Designing a Minibinder for a Bacteroidota Carboxypeptidase Regulatory-Like Domain Protein

How can a small helical protein cover a surface that is partly oily and partly charged? This site, on a carboxypeptidase regulatory-like domain-containing protein from Bacteroidota, mixes aromatic rings with acidic and basic side chains across helices, strands and loops. Burying a nonpolar group is generally favorable, but burying a polar one is costly unless it finds a partner.

Target sequence: MTDLRSMWWLSMLLCCSWFGCSDDPPVDDDFHASEDYNRSIQVEVKHLYDMSTAADSLLTDVTILLFEDRDNFAFGGYPDAFRITDTTGKASFEFLSGSYYWIRATHPLLGELEDSVSTPANTLSFVFLTYF

Starting binder sequence: NPPKHPRYSPKQLRQMRQIIETAKQNIIILEIQVEILEILYELLKDDEEYADLVEEIEEMIEEGEEMIETNERIIANFERAILEHELAVLANQ

Modelled complex:
């Protein structure tokens, strides 16, 4: 029998998900690629839900917050950008100006993960996050 | 590079408010689910035949409370972001 706890909480997700709240990704049309804004990040989020079989799934509806300022990250300040993972478990940030970002991922049921990434100019940087 | 004040587009602000409203709805549902689990716990806690189920119910209650806290943090973070945006706009007028 499938884990009763997982089925209990999964029924709640079918009623209220992040997906139902957003038509479009949050993109500022005023931002364009330039020498100052030429950095990108792709975040991919997975859930390893069965440690014995290493079974995993891609996680949609994870809110990814980026912080250039460590104090904003550490003390609950405002993010510099945010995205929500899509049906492939990915969130993409383009036209970034910072060379380093703190990352907070939040899933309404699985909680929070934190990471950081250096973002070289003219480069797509990859971040892989796993919930257990 | 000077510090950037928070500046969000109207589309971003709308999405932030939608995320806040969804998190509020999640909390309402989670509180109901936790309450149901607490009722089940009270009904079964003294019956030794159900001791394994009671232990699982206790763990589920803790999981639900953590989910509520996560959604509360989502609300607080985005409400702060919106507030700081509005204050920055006022300061620049």
């Amino acid at each position: 029998m499938t884990d009763l706890r997982s089925m209990w909480w999964l029924s709640m997700l079918l009623c209220c998900s992040w997906f139902g709240c957003s038509d479009d990704p949050p993109v500022d049309d005023d931002f364009h690629a330039s020498e100052d804004y030429n950095r990108s990040i792709q975040v991919e989020v997975k859930h390893l839900y069965d440690m014995s079989t290493a079974a995993d799934s891609l996680l949609t509806d994870v809110t990814i917050l980026l912080f250039e300022d460590r104090d904003n990250f550490a003390f609950g300040g405002y993010p510099d950008a945010f995205r929500i993972t899509d049906t492939t478990g990915k969130a993409s940030f383009e036209f970034l100006s910072g060379s380093y970002y703190w990352i907070r991922a939040t899933h309404p049921l699985l909680g929070e993960l934190e990471d950081s990434v250096s973002t070289p100019a003219n480069t797509l940087s990859f971040v892989f996050l796993t919930y257990f | 590079n000077p510090p950037k004040h928070p500046r969000y587009s109207p589309k971003q602000l709308r999405q932030m408010r939608q995320i806040i409203e969804t998190a509020k709805q999640n909390i309402i549902i989670l509180e109901i689910q936790v309450e149901i689990l607490e009722i089940l716990y009270e009904l079964l806690k003294d019956d030794e035949e159900y001791a394994d189920l009671v232990e699982e119910i206790e763990e589920m209650i803790e999981e639900g409370e953590e989910m509520i806290e996560t959604n509360e943090r989502i609300i607080a973070n985005f409400e702060r972001a919106i507030l700081e945006h509005e204050l920055a706009v006022l300061a620049n007028q």

Every structure and outcome here is computed, and none comes from a binding measurement. Each step makes one or more swaps in the binder and is compared with the running best. At first that is the starting design, which has no reliably modelled position on the target.

Step 1. What does E63R, a charge reversal in the binder's second helix, do? Prediction: It comes out behind the starting design and is dropped. Neither version docks convincingly, so no contact can explain the difference.

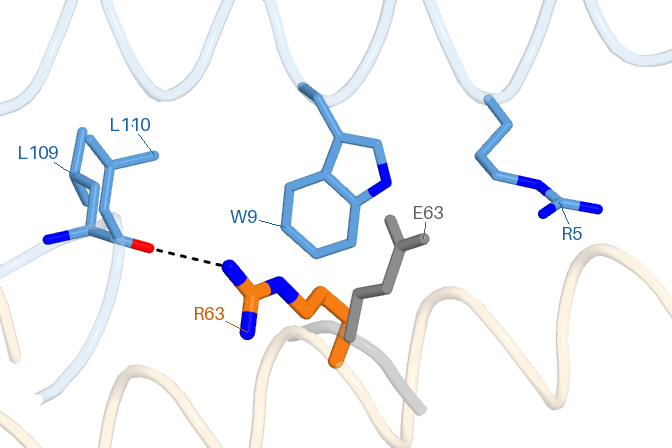
E63R near target Arg5, Trp9 and Leu109; close-ups show the old side chain in gray, the new one in orange and target residues in blue. Dashes in these pictures mark polar contacts in a single prediction; the text counts only contacts that most of the models share.

Step 2. How do K4L, in the binder's opening loop, and Q33S, in its first helix, fare? Prediction: The pair scores below the start and is discarded. One swap removes a charge and the other shortens a polar side chain, but with placement still uncertain, the cause is unknown.

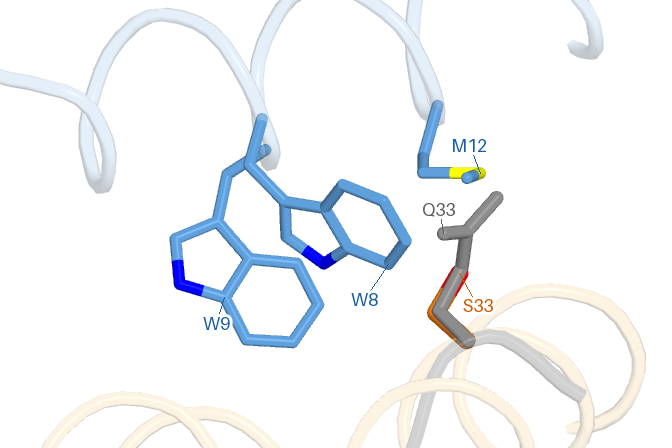
Q33S with target Trp8, Trp9 and Met12.

Step 3. What follows from N26R in the first helix and N71S in the second? Prediction: The effect is negative, and the start remains the running best. One amide becomes a long, charged side chain and the other a small hydroxyl, again without a dependable model to interpret.

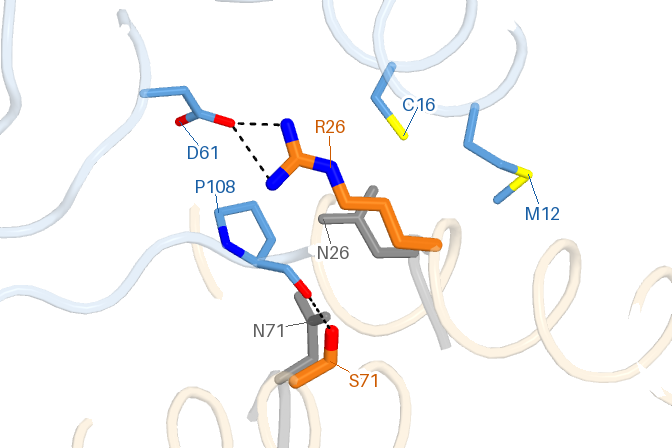
N26R and N71S with target Met12, Cys16, Asp61 and Pro108.

Step 4. What about I19V in the first helix with E84W in the second? Prediction: These swaps come out ahead and are carried forward. A credible complex appears, with binder Val19 against target Trp18 and binder Trp84 against target Tyr78. An indole plausibly suits that tyrosine ring better than a carboxylate does, although the smaller valine may also contribute.

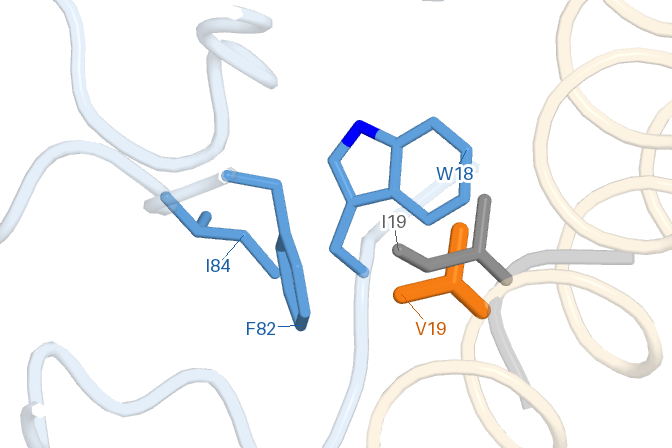
I19V with target Trp18, Phe82 and Ile84.

Step 5. What happens with Q33T in the first helix and R73Y in the second? Prediction: The pair scores far below the running best and is dropped. Binder Gln33 hydrogen-bonds to target Trp8 and lies against it and Met12, while binder Arg73 forms a salt bridge with target Glu112. After the swaps, no reliable docking remains. Tyrosine cannot replace that charge pairing, which may matter, but threonine's share is unresolved.

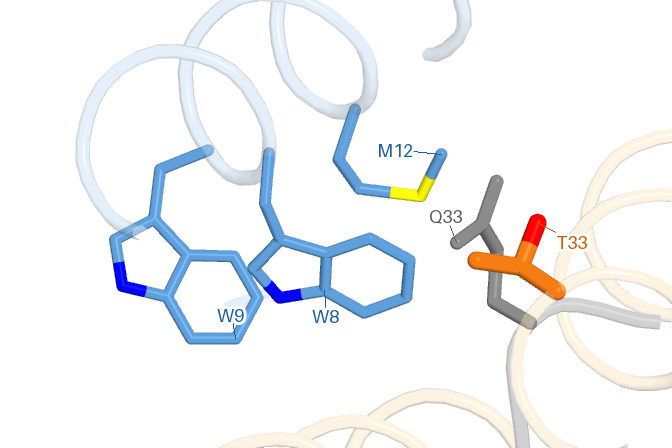
Q33T with target Trp8, Trp9 and Met12.

Step 6. How does the binder respond to N1Y at its tip and L30E in the first helix? Prediction: The effect is strongly negative, so neither is kept. Beforehand, binder Asn1 makes a backbone hydrogen bond to target Tyr78, and binder Leu30 rests on target Trp9 and Met12. Afterward, the binder's position is uncertain. A charge on that oily patch is a likely cost, though both swaps could be involved.

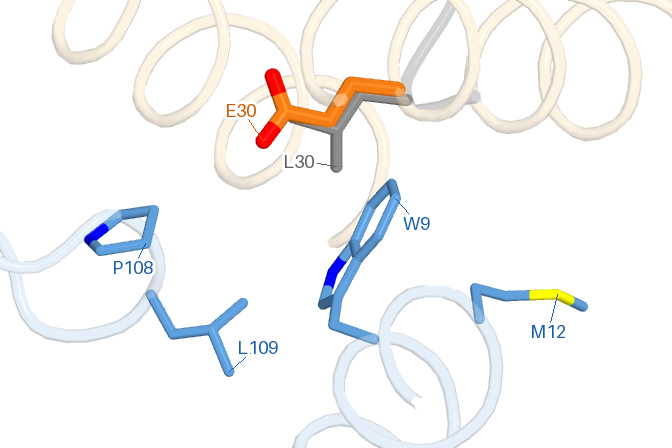
L30E with target Trp9, Met12, Pro108 and Leu109.

Step 7. What does reversing a charge in the opening loop with R7D do? Prediction: The swap is expected to enhance affinity, and it joins the running best. Binder Arg7 leans on target Tyr37, whereas Asp7 has no lasting partner, and binder Pro3 also loses contact with target Tyr78. These losses do not explain the gain.

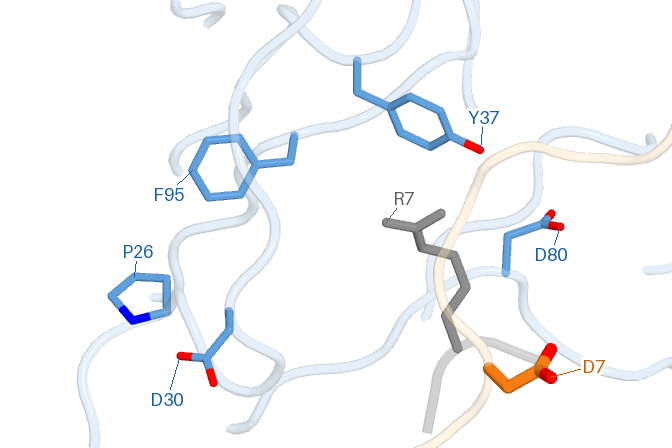
R7D with target Pro26, Asp30, Tyr37, Asp80 and Phe95.

Step 8. What comes of placing a valine in each helix with N26V and N71V? Prediction: The pair comes out far behind and is rejected. Binder Asn26 touches target Trp18, and binder Asn71 hydrogen-bonds to the backbone of target Pro108. With the valines, the model cannot settle on a placement. Valine's side chain makes no hydrogen bonds and is less suited to helices than many, and either feature might contribute.

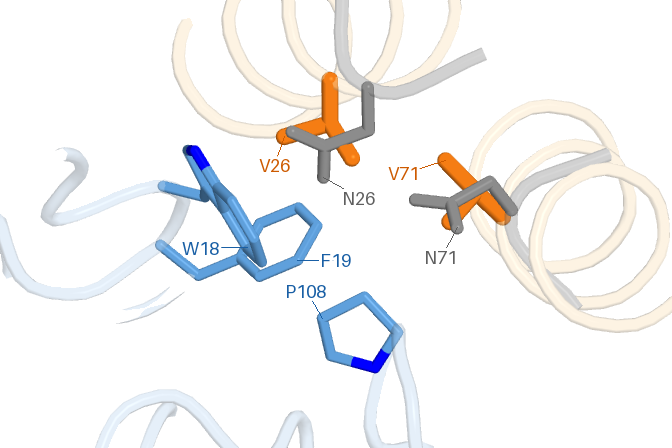
N26V and N71V with target Trp18, Phe19 and Pro108.

Step 9. How do the nonpolar swaps Q33I, in the first helix, and R80M, in the second, compare? Prediction: They score below the running best and are dropped. Binder Ile33 covers target Trp8 and Met12 but lacks glutamine's hydrogen bond to Trp8. Binder Met80 only grazes target Gly76, whose backbone accepts a hydrogen bond from the original arginine. Neighboring contacts shift too, with binder Glu63 switching its hydrogen bond from target Trp9 to Trp8. The new packing may not repay the lost polar bonds.

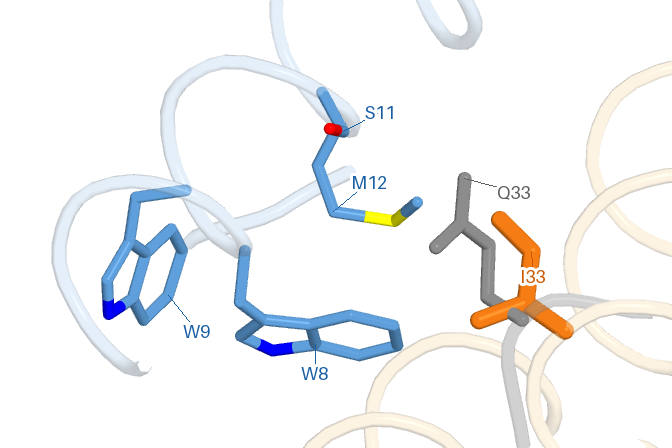
Q33I with target Trp8, Trp9, Ser11 and Met12.

Step 10. What results from pairing Q12N in the first helix with R73Y? Prediction: The effect is large and negative, and the running best stands. Binder Gln12 lies against target Phe82 and binder Arg73 pairs with target Glu112, but the variant has no trustworthy placement. R73Y also features in step 5, which casts suspicion on the lost salt bridge without isolating it. Asparagine's shorter reach could matter too.

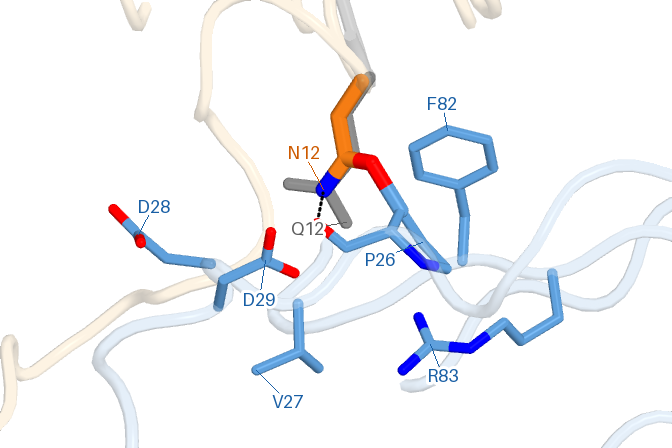
Q12N with target Pro26, Asp28, Phe82 and Arg83.

Step 11. What does L30Y do on its own? Prediction: It is expected to reduce affinity sharply and is discarded. Binder Leu30 nestles against target Trp9 and Met12, while the tyrosine version fails to dock convincingly. Taken with step 6, this suggests that the patch prefers a medium-sized hydrocarbon to a charge or a bulky ring bearing a hydroxyl.

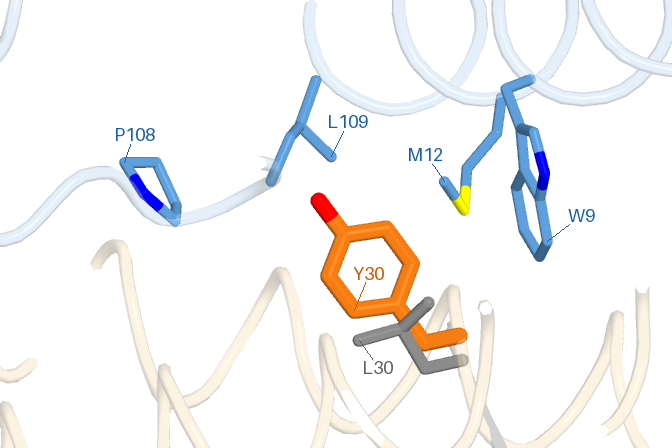
L30Y with target Trp9, Met12, Pro108 and Leu109.

Step 12. And R80H, also alone? Prediction: It scores far below the running best and is not kept. Binder His80 merely brushes target Gly76 and Tyr78, losing arginine's hydrogen bond to the Gly76 backbone. Binder Val19 and Ile74 also come away from target Phe19. Since methionine misses the same bond in step 9, this position probably needs both length and a hydrogen-bond donor.

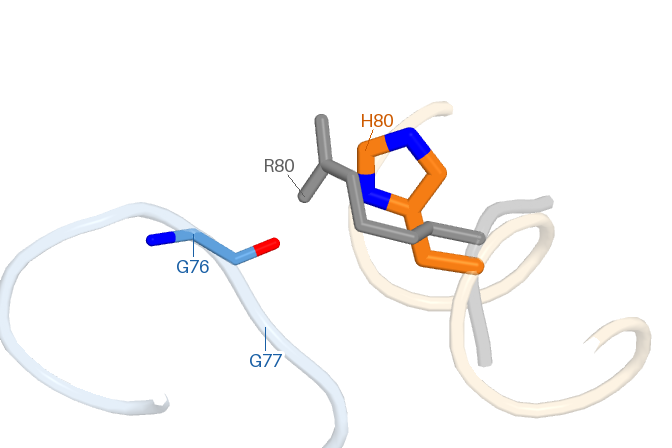
R80H with target Gly76 and Gly77.

Step 13. What is the effect of K4V in the opening loop with L37F in the first helix? Prediction: It is negative, so both swaps are dropped. Binder position 4 has no steady partner either way. Binder Phe37 reaches target Trp9 as well as Trp8, which leucine already touches, and new contacts form with target Leu13. However, binder Gln15, Leu30 and Ile36 lose target Ile84, Met12 and Trp8, respectively. The larger ring may shift the helix, though the swaps are not tested separately.

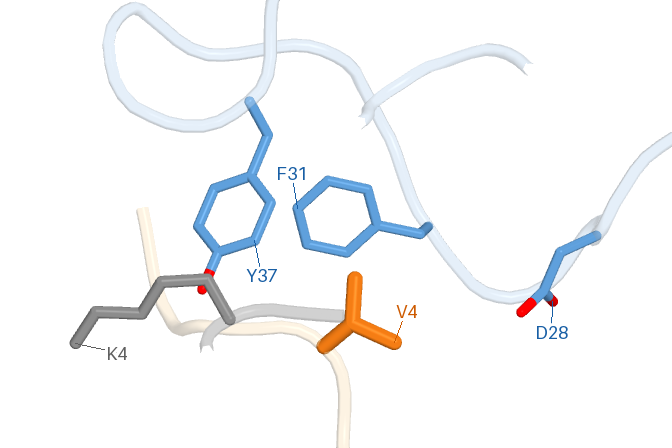
K4V with target Asp28, Phe31 and Tyr37, with the old binder overlaid on the new pose.

Step 14. How do P6W in the opening loop and Q15V in the first helix fare? Prediction: They come out far behind and are abandoned. Binder Pro6 has no consistent target contact, while binder Gln15 stretches across target Phe82 and Ile84. The variant's placement is unreliable. Valine may be too short to span that surface, or replacing proline may reshape the loop.

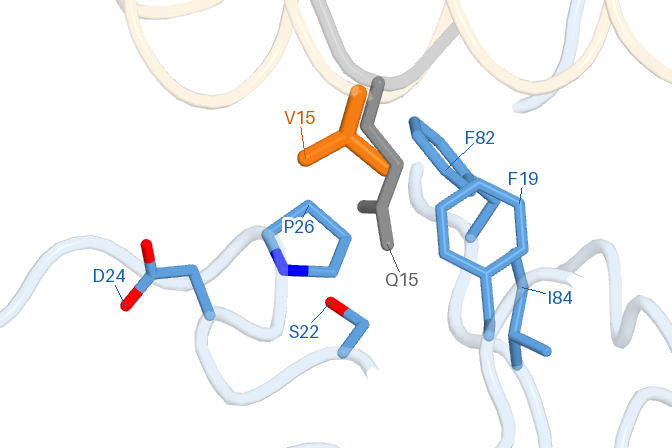
Q15V with target Phe19, Asp24, Phe82 and Ile84.

Step 15. What do T22L in the first helix and E63Y in the second bring? Prediction: The pair is expected to reduce affinity and is dropped. Binder Leu22 keeps threonine's contact with target Phe19 but trades Trp18 for Cys21. Binder Tyr63 still touches target Trp9 and hydrogen-bonds to the backbone of Leu109, yet gives up glutamate's salt bridge to target Arg5 and hydrogen bond to Trp9. Nearby packing on target Phe19 and Trp9 thins as well. Losing the acid is a plausible cause, consistent with step 1.

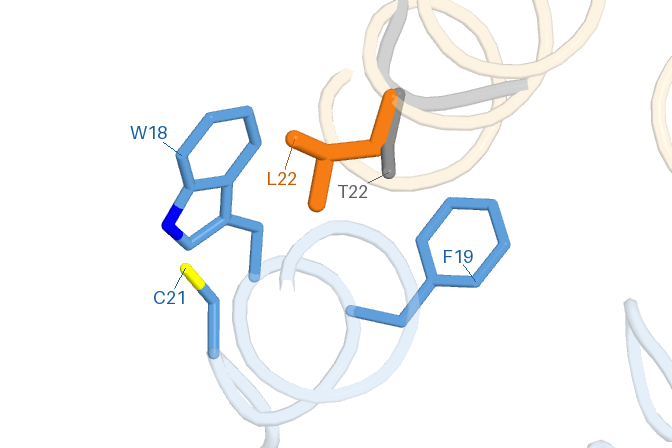
T22L with target Trp18, Phe19 and Cys21.

Step 16. What happens when I74M and A81F alter the second helix together? Prediction: The effect is positive, giving a new running best. Binder Met74 keeps isoleucine's contact with target Thr106 and exchanges Phe19 for Pro108. Where binder Ala81 scarcely reaches target Tyr78 and Pro79, Phe81 presses against both and against Leu65. Binder Phe78 loses target Leu65, and binder Arg80 loses its packing on target Gly76. Filling space with the ring is a reasonable explanation, though methionine may share the credit.

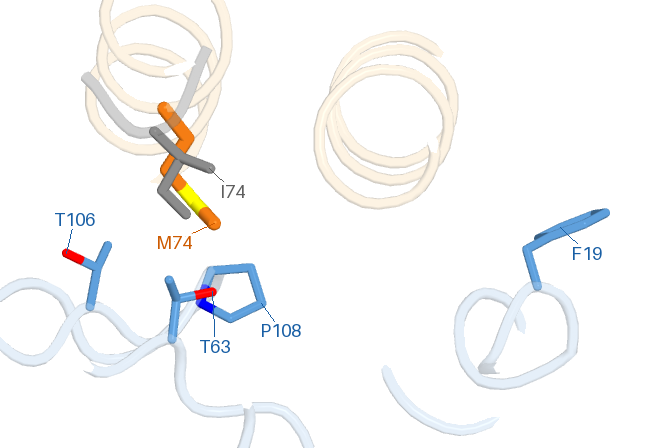
I74M with target Phe19, Thr63, Thr106 and Pro108.

Step 17. What do the neighboring loop swaps D7R and Y8F do? Prediction: They score above the running best and are carried forward. Binder Asp7 has no stable partner, but the restored Arg7 forms a salt bridge with target Asp80, hydrogen-bonds to the Pro79 backbone and rests on Tyr78. Binder Phe8 exchanges tyrosine's hydrogen bond to that backbone for packing on target Tyr78, Pro79, Ala81 and Phe82. Binder Gln12 gains a hydrogen bond to the target's Phe82 backbone, while binder residues 4 to 6 release target Tyr78. The loop appears to resettle. Since removing arginine helps in step 7, its value probably depends on its neighbors.

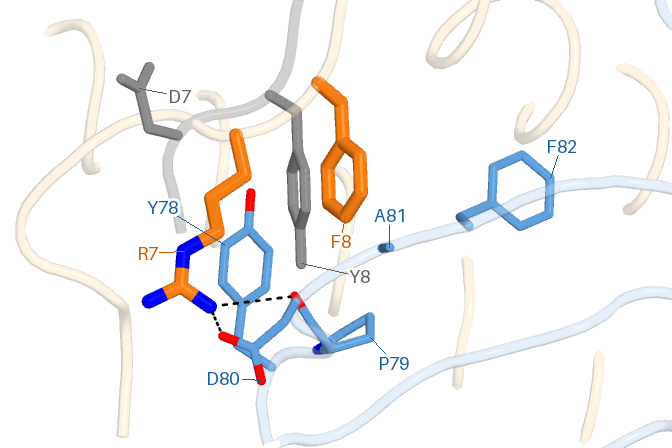
Y8F and D7R with target Tyr78, Pro79, Asp80, Ala81 and Phe82.

Step 18. What about N1Q at the tip with Q33P in the first helix? Prediction: The pair comes out about level, and the running best is retained. Binder Asn1 hardly meets target Tyr78, and Gln1 has no regular partner. Binder Pro33 lies against target Trp8 and Met12, where glutamine touches Trp8 and Trp9. Proline usually strains a helix, but continued cover of the nonpolar patch may offset that.

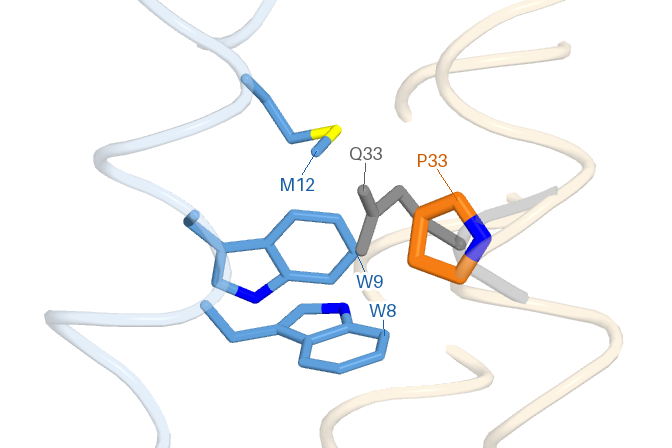
Q33P with target Trp8, Trp9 and Met12.

The best design overall is the one from step 17. It scores far above the start in the prediction and has a confidently modelled interface. Its net swaps are Y8F, I19V, I74M, A81F and E84W.

Final binder sequence: NPPKHPRFSPKQLRQMRQVIETAKQNIIILEIQVEILEILYELLKDDEEYADLVEEIEEMIEEGEEMIETNERMIANFERFILWHELAVLANQ

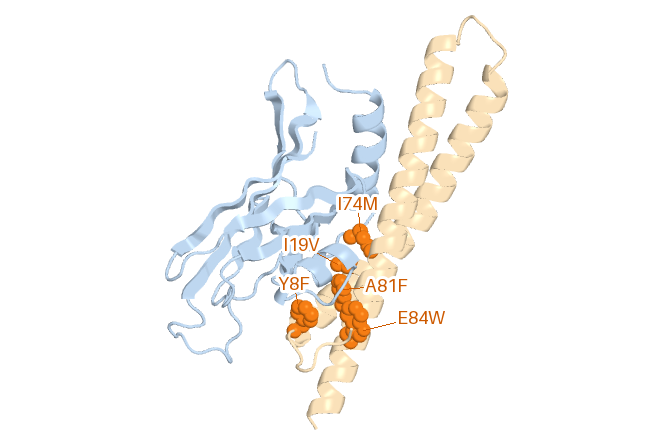
The final complex, with the target in pale blue, the binder in pale orange and side chains that differ from the start as orange spheres.

What does this target want from a binder? The predictions favor aromatic side chains at binder positions 8, 78, 81 and 84, which together cover target Leu65, Tyr78, Pro79 and Phe82. They favor more modest nonpolar groups elsewhere: binder Leu30 on target Trp9 and Met12, binder Val19 by target Phe19, and binder Met74 on target Thr106 and Pro108.

Around this packing, the favored design pairs charges: binder Glu59 and Glu63 with target Arg5, binder Lys11 with target Asp23 and Asp24, and binder Arg73 with target Glu112. Binder Arg7 reaches target Asp80 in the final loop, alongside binder Phe8. Binder Gln12, Asn71 and Arg80 supply hydrogen bonds to the target's backbone, and binder Gln15 spans target Phe82 and Ile84.

The clearest predicted warnings, from single swaps, are against tyrosine at binder position 30, histidine at 80 and arginine at 63. Paired swaps suggest more tentatively that a binder should avoid placing a charge at 30, shortening the glutamines at 12 and 15, or trading a salt bridge or backbone hydrogen bond for extra nonpolar surface in the second helix.